# Shaping a nanobody against a DUF5615 protein

The target is a DUF5615 domain-containing protein from Micromonosporaceae.

Target sequence: MTGLLLGEMYPPSLAQQLRDAGHDAVAVLDIEVGLASKTDEDVLAWAARNNRCVVTENVADFLRLAHQGAGHAGLILVTRRRFPRTRSGLHRLGKALTDFLSTETPPGRDQILWLPDS

Starting nanobody, numbered sequentially along the chain: EVQLVESGGGVVQPGGSLRLSCAASGFTFSDSSFYWYRQAAGIERELIASISTDGNTIYVDSVKGRFTISRDNSENTMYLQMNSLRAEDTGLYYCAAFVLVRRRRYLLMTYYWGQGTLVTVSS

This is the structural model for those sequences.
Amino acid sequence: MTGLLLGEMYPPSLAQQLRDAGHDAVAVLDIEVGLASKTDEDVLAWAARNNRCVVTENVADFLRLAHQGAGHAGLILVTRRRFPRTRSGLHRLGKALTDFLSTETPPGRDQILWLPDS
Amino acid sequence: EVQLVESGGGVVQPGGSLRLSCAASGFTFSDSSFYWYRQAAGIERELIASISTDGNTIYVDSVKGRFTISRDNSENTMYLQMNSLRAEDTGLYYCAAFVLVRRRRYLLMTYYWGQGTLVTVSS
Repeated sequence: MTGLLLGEMYPPSLAQQLRDAGHDAVAVLDIEVGLASKTDEDVLAWAARNNRCVVTENVADFLRLAHQGAGHAGLILVTRRRFPRTRSGLHRLGKALTDFLSTETPPGRDQILWLPDS
Repeated sequence: EVQLVESGGGVVQPGGSLRLSCAASGFTFSDSSFYWYRQAAGIERELIASISTDGNTIYVDSVKGRFTISRDNSENTMYLQMNSLRAEDTGLYYCAAFVLVRRRRYLLMTYYWGQGTLVTVSS
């Protein structure tokens, strides 16, 4: 099962929440991952090498990278409008990701998915 | 099953022309955008042309005016007409499509690639 890589806009505690729910997730901001301050290109390349699906609200930049032919191990796109980075918005995002991972296969190689608000 | 099959590559002299075809199956052709990429040896794949569902086209500067992307929805085929070919156009040419699949409440975009067709521009 493909693990997740949460983008730099998300706190490590969100990745921990997913792990506590039984899912393989890490964050760009996790110290052990070492991706803090890296470019979107670097993050996507690392995720591809490590077979991790990137979760990000940086829609335009990651879509541009995918359309330019950069290979990836999956993208989950999140809109800030539906999932603001407030306490309640991050809680809803964690629930939406947990619900998704419980019922669906994450996007794989070169697949992109928009995360609906549930 | 989704398939993209390129054809029409070959060897051509500088200044010559080639027409590449990309035959598509396994999805609704008219609902998809299509793309041509090329890859020279030792270089990352680069996007060179795209065509939307409405027929709008975009080209990178290095091919603008020389290459024309087109689509024939009745034949499920996309084309790349390449004119005034130069040595730097040598490479492996891939077609690609973003295919939309609805899975319950989720919208999935899958990027499919063809196998590539080789274009060699040499004297």

All structures and binding effects described here are predicted by computation, not measured in a laboratory.

## The CDR3 loop along the target's strand

How does R103M, in the binder's CDR3 loop, alter recognition of the target? Recognition is predicted to worsen. R103 forms a salt bridge with target E104 and a hydrogen bond to the backbone of target T105. Methionine's side chain can supply neither, a likely cause, though the variant cannot be placed reliably.

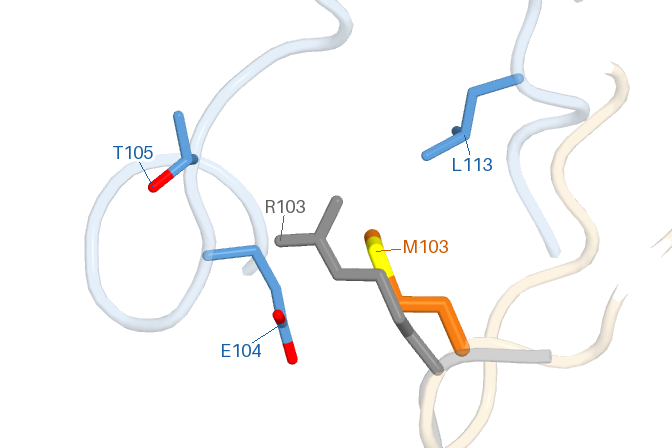
R103M near target E104, T105 and L113, with the old side chain gray, the new one orange and target residues blue. Throughout, dashed lines are the polar contacts of just the one model drawn; the text goes by what most predictions agree on, which may be fewer bonds.

How does Y111L stack up against the starting nanobody? It comes out ahead on predicted binding and becomes the working design. This CDR3 position keeps its backbone hydrogen bond with target D110, while its packing shifts from target H67 to D110. The smaller side chain may fit more easily, although binder M109 stops resting against target I112.

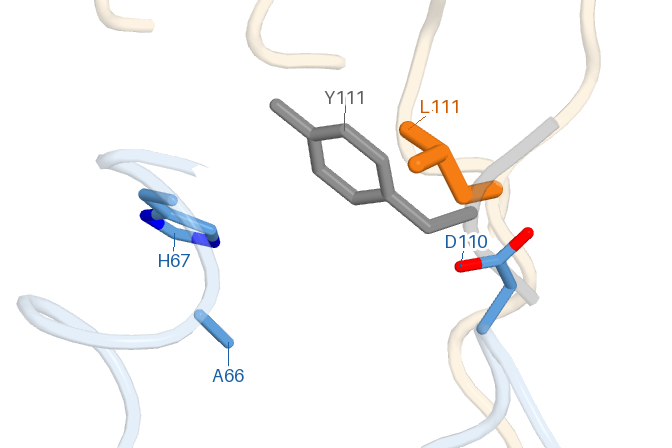
Y111L beside target A66, H67 and D110.

Is a variant combining R104G, Y106F and L107G worth pursuing? No, it is predicted to bind far worse, with no dependable binding geometry. Beforehand, binder R104 pairs with target E104, Y106 nestles against target F100, E104, L113 and P116, and L107 shares a backbone hydrogen bond with target W114. No single substitution can be blamed.

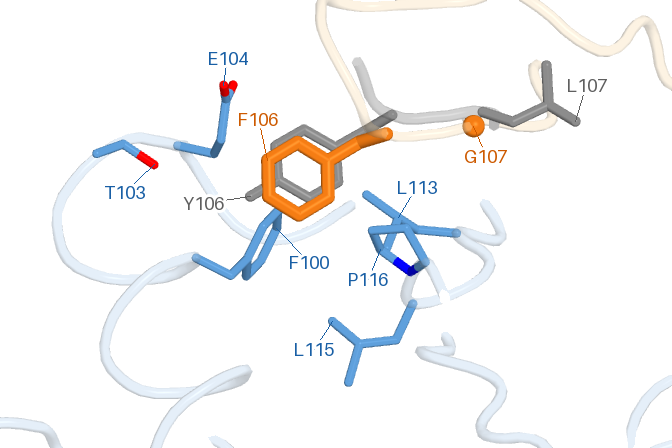
Y106F and L107G near target F100, E104, L113 and P116.

Is R103D an upgrade over the working design? No, it is a large predicted downgrade. The complex is too uncertain to read, but aspartate would put a negative charge where arginine pairs with target E104, plausibly turning attraction into repulsion.

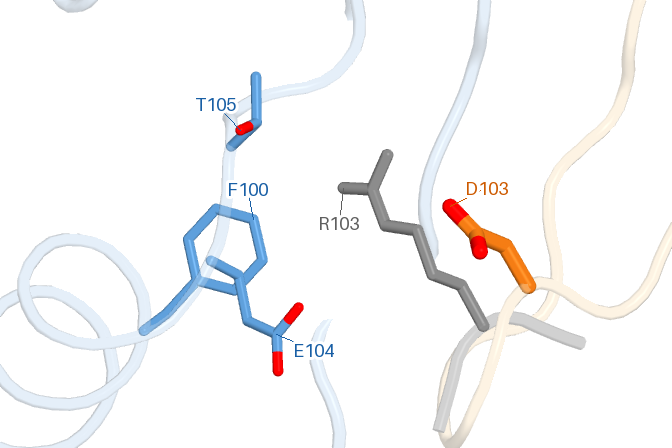
R103D near target F100, E104 and T105.

What do R103H, Y106I and T110L together do to complex formation? It is predicted to be strongly disfavoured, and no convincing arrangement emerges. Binder T110 only grazes target D110 and Q111, so losing the R103 salt bridge and the Y106 ring seems the likelier cause, though the effects are not separated.

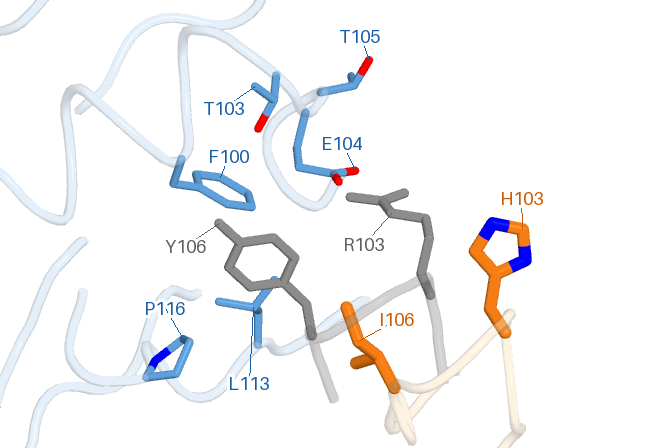
Y106I and R103H laid onto the earlier design's pose, near target F100, E104, T105 and L113.

## Around target H67 and across the loops

How do F98S and R104G alter the way the binder recognises its target? Predicted recognition improves greatly, and both join the working design. Binder F98 lies against target H67 and I112, whereas serine only brushes H67, and G104 gives up the salt bridge to target E104. Meanwhile, binder Y37 and L47 gain contact with target H67, and L108 with target P107. Smaller side chains may let the nanobody settle differently, but the credit belongs to the pair.

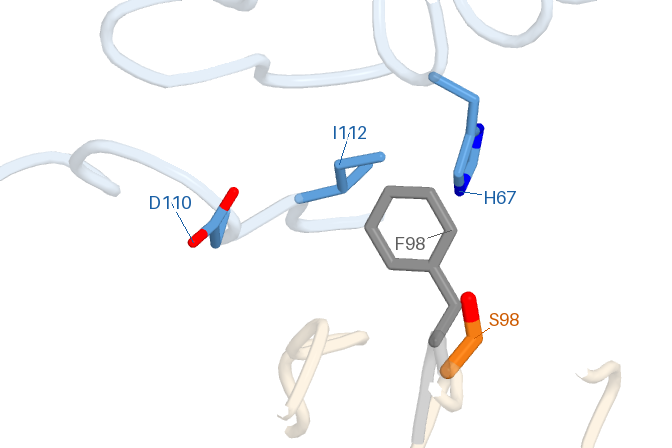
F98S beside target H67, D110 and I112.

Where does V101S stand against the working design? It is ahead on modelled binding and is carried forward. Neither residue at this CDR3 position touches the target consistently, suggesting an indirect effect. Binder L107 gains a backbone hydrogen bond with target W114, and Y37 and R105 meet target G69 and P116, respectively, while binder L47 and L108 lose packing.

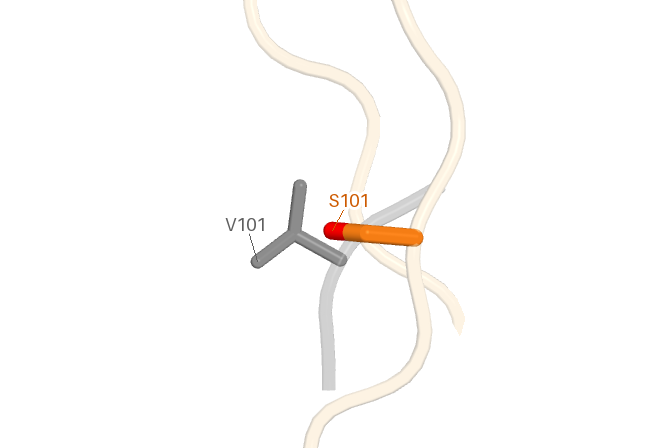
V101S, with no target residue close enough to draw.

Is Y35D, in CDR1, worth taking further? No, it is expected to bind worse. The tyrosine both leans on target H67 and hydrogen-bonds to it, while the shorter aspartate hardly reaches it. Binder L107 also loses its hold on target W114, and new contacts elsewhere apparently do not compensate.

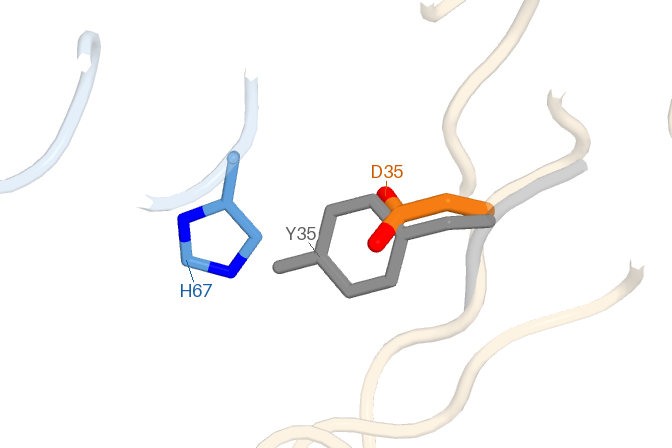
Y35D beside target H67.

Do S98F, R105G and L111M add up to an upgrade? No, predicted binding falls sharply. In the working design, S98 now hydrogen-bonds to target H67; phenylalanine trades that bond for packing on target H67 and I112. G105 nearly lets go of target P116, and M111 retains target D110 but lacks leucine's current contact with H67. Binder Y35 also loses its hydrogen bond to H67, so disruption around that histidine may contribute.

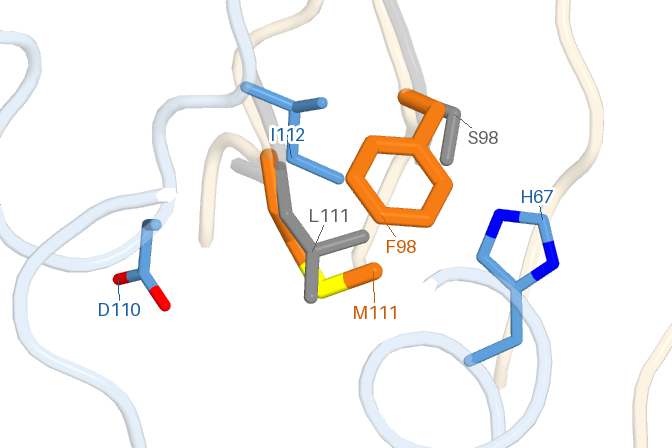
S98F and L111M near target H67, D110 and I112.

What happens to complex formation with S98L and L107P? It is predicted to be disfavoured. Proline preserves the backbone bond and packing with target W114, but binder L98 and Y35 both lack the earlier hydrogen bonds to target H67. Those losses may outweigh the new contacts made by binder R103.

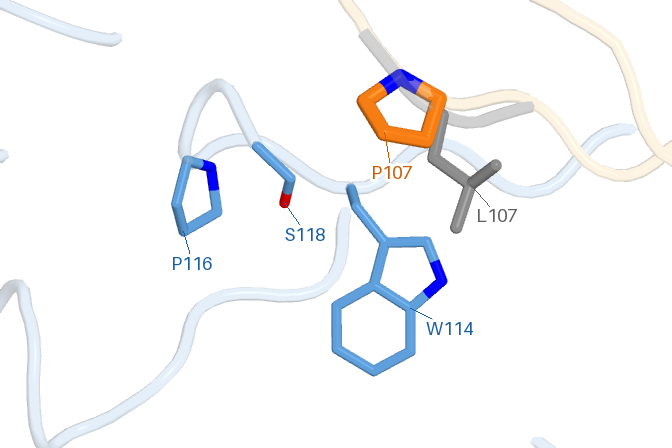
L107P near target W114, P116 and S118.

## The strand pairing and its surroundings

How does M109E change recognition? It worsens in the prediction. Glutamate keeps the backbone bond and packing with target I112 and adds a hydrogen bond to target H67, but loses methionine's contact with target W114. Binder S98 loses its own bond to H67, and R103 its salt bridge. A nonpolar side chain seems better suited here.

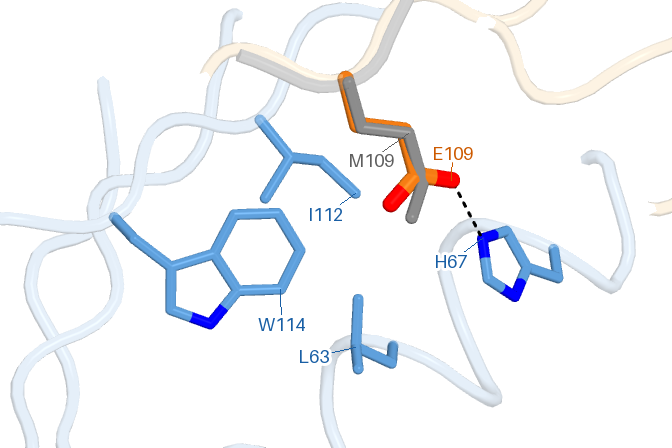
M109E among target L63, H67, I112 and W114.

How does D31L compare with the working design? It is roughly level on predicted binding and is not kept. Neither residue at this CDR1 position makes lasting contact with the target, which probably explains the indifference.

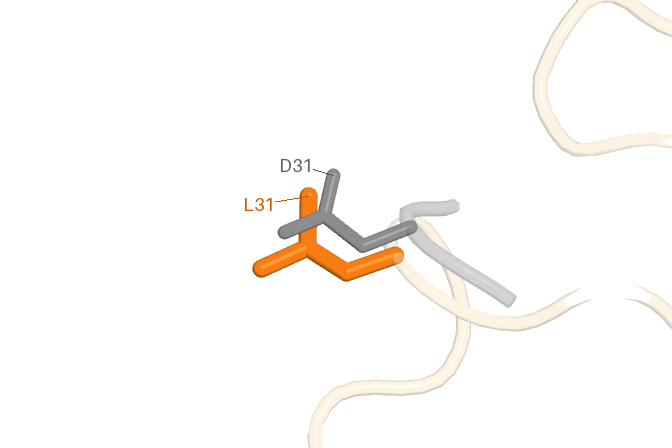
D31L, with no target residue near enough to show.

Is the variant with L107Y and T110A worth pursuing? No, its computed binding is weaker. Tyrosine keeps the backbone bond with target W114 but loses leucine's packing there, while alanine, like threonine, only skims target D110 and Q111. These small contact changes do not clearly explain the decline.

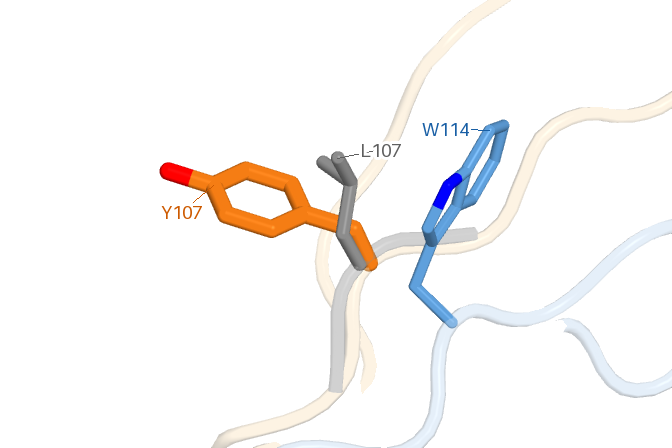
L107Y beside target W114.

Is L111R an upgrade for binding? No, it is predicted to be a steep downgrade. Arginine keeps the backbone bond with target D110 and reaches the backbone of target A66, but gives up leucine's packing on target H67 and D110. Binder R103 also loses its salt bridge. The added hydrogen bond appears to be a poor exchange.

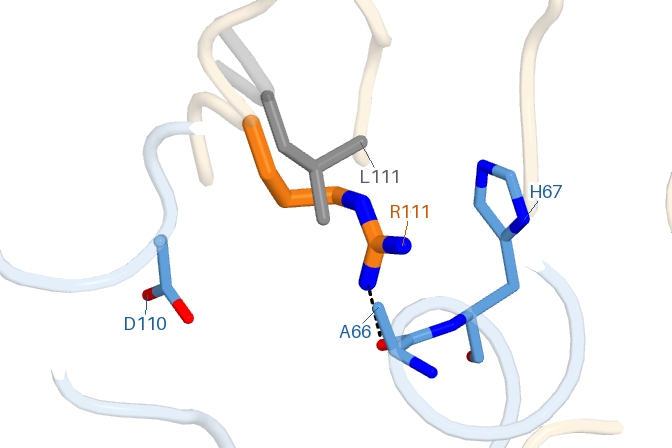
L111R near target A66, H67 and D110.

How do N56S, R105S and L107P affect complex formation? It is predicted to be favoured, and all three are kept. Binder position 56, in CDR2, has no steady target contact either way. S105 lets go of target P116, and P107 holds target W114 as leucine does. Binder R103 swaps its salt bridge for packing on target E104 and a hydrogen bond to target P106's backbone, while framework R45 bonds to target G69's backbone. Proline may steady the loop, but its contribution is not isolated.

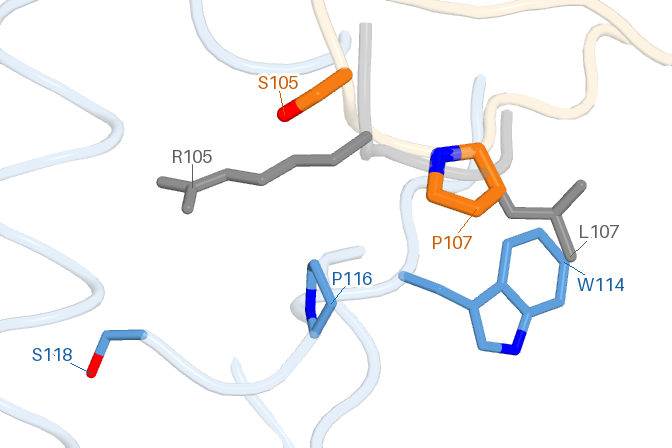
L107P and R105S near target W114, P116 and S118.

## The patch around target L113 and W114

What does Y106S do to recognition? It is predicted to become far worse. The tyrosine spreads across target F100, E104, L113, L115 and P116. Serine is probably too small to cover this largely nonpolar patch, and the variant has no trustworthy placement.

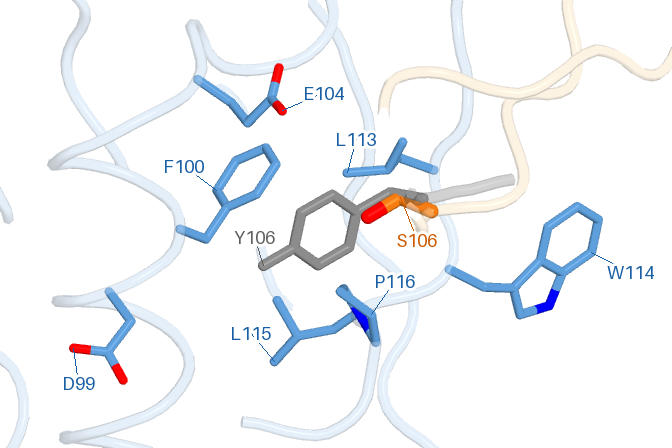
Y106S near target F100, E104, L113, L115 and P116.

How does P107N stack up against the working design? Predicted binding is about level, so proline stays. Asparagine keeps the backbone bond with target W114 without resting against it, suggesting that this packing is dispensable here.

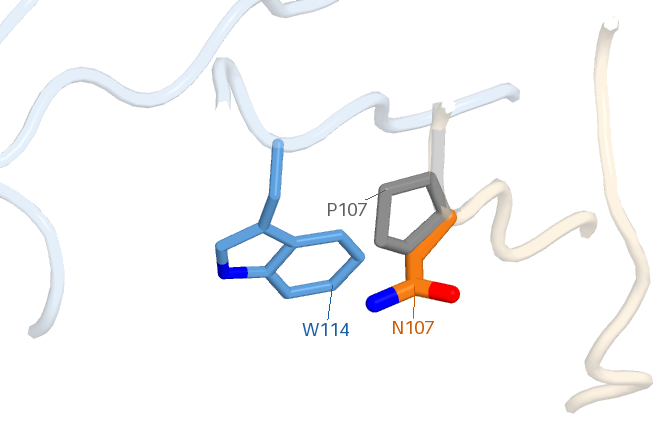
P107N beside target W114.

## What this target wants

The best design carries N56S, F98S, V101S, R104G, R105S, L107P and Y111L. It is predicted to bind far better than the starting nanobody, with a confidently modelled interface.

Final sequence: EVQLVESGGGVVQPGGSLRLSCAASGFTFSDSSFYWYRQAAGIERELIASISTDGSTIYVDSVKGRFTISRDNSENTMYLQMNSLRAEDTGLYYCAASVLSRRGSYPLMTLYWGQGTLVTVSS

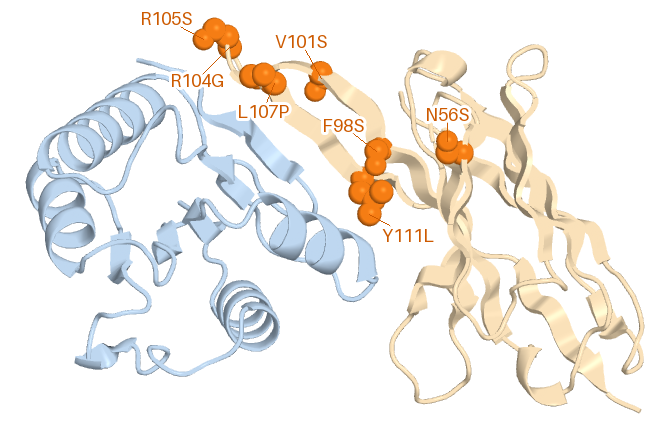
The whole final complex, with the target pale blue, the binder pale orange and side chains that differ from the start as orange spheres.

The predictions favor a CDR3 that runs along the target's strand, with backbone hydrogen bonds from binder positions 107, 109 and 111 to target W114, I112 and D110. Methionine suits 109 and leucine suits 111, while 107 accepts proline or asparagine. Nearby, the binder appears to need a large aromatic at 106 to cover the nonpolar patch, and arginine at 103 to reach target Q111 and the backbone of target T105 and P106.

Around target H67, the predictions favor hydrogen-bonding side chains: binder Y35, framework Y37 and a small serine at 98. They argue against acidic residues at binder positions 35, 103 and 109, arginine at 111, and shrinking Y106. Bulky nonpolar residues at 98 also look unfavorable, although that position only ever changes alongside others.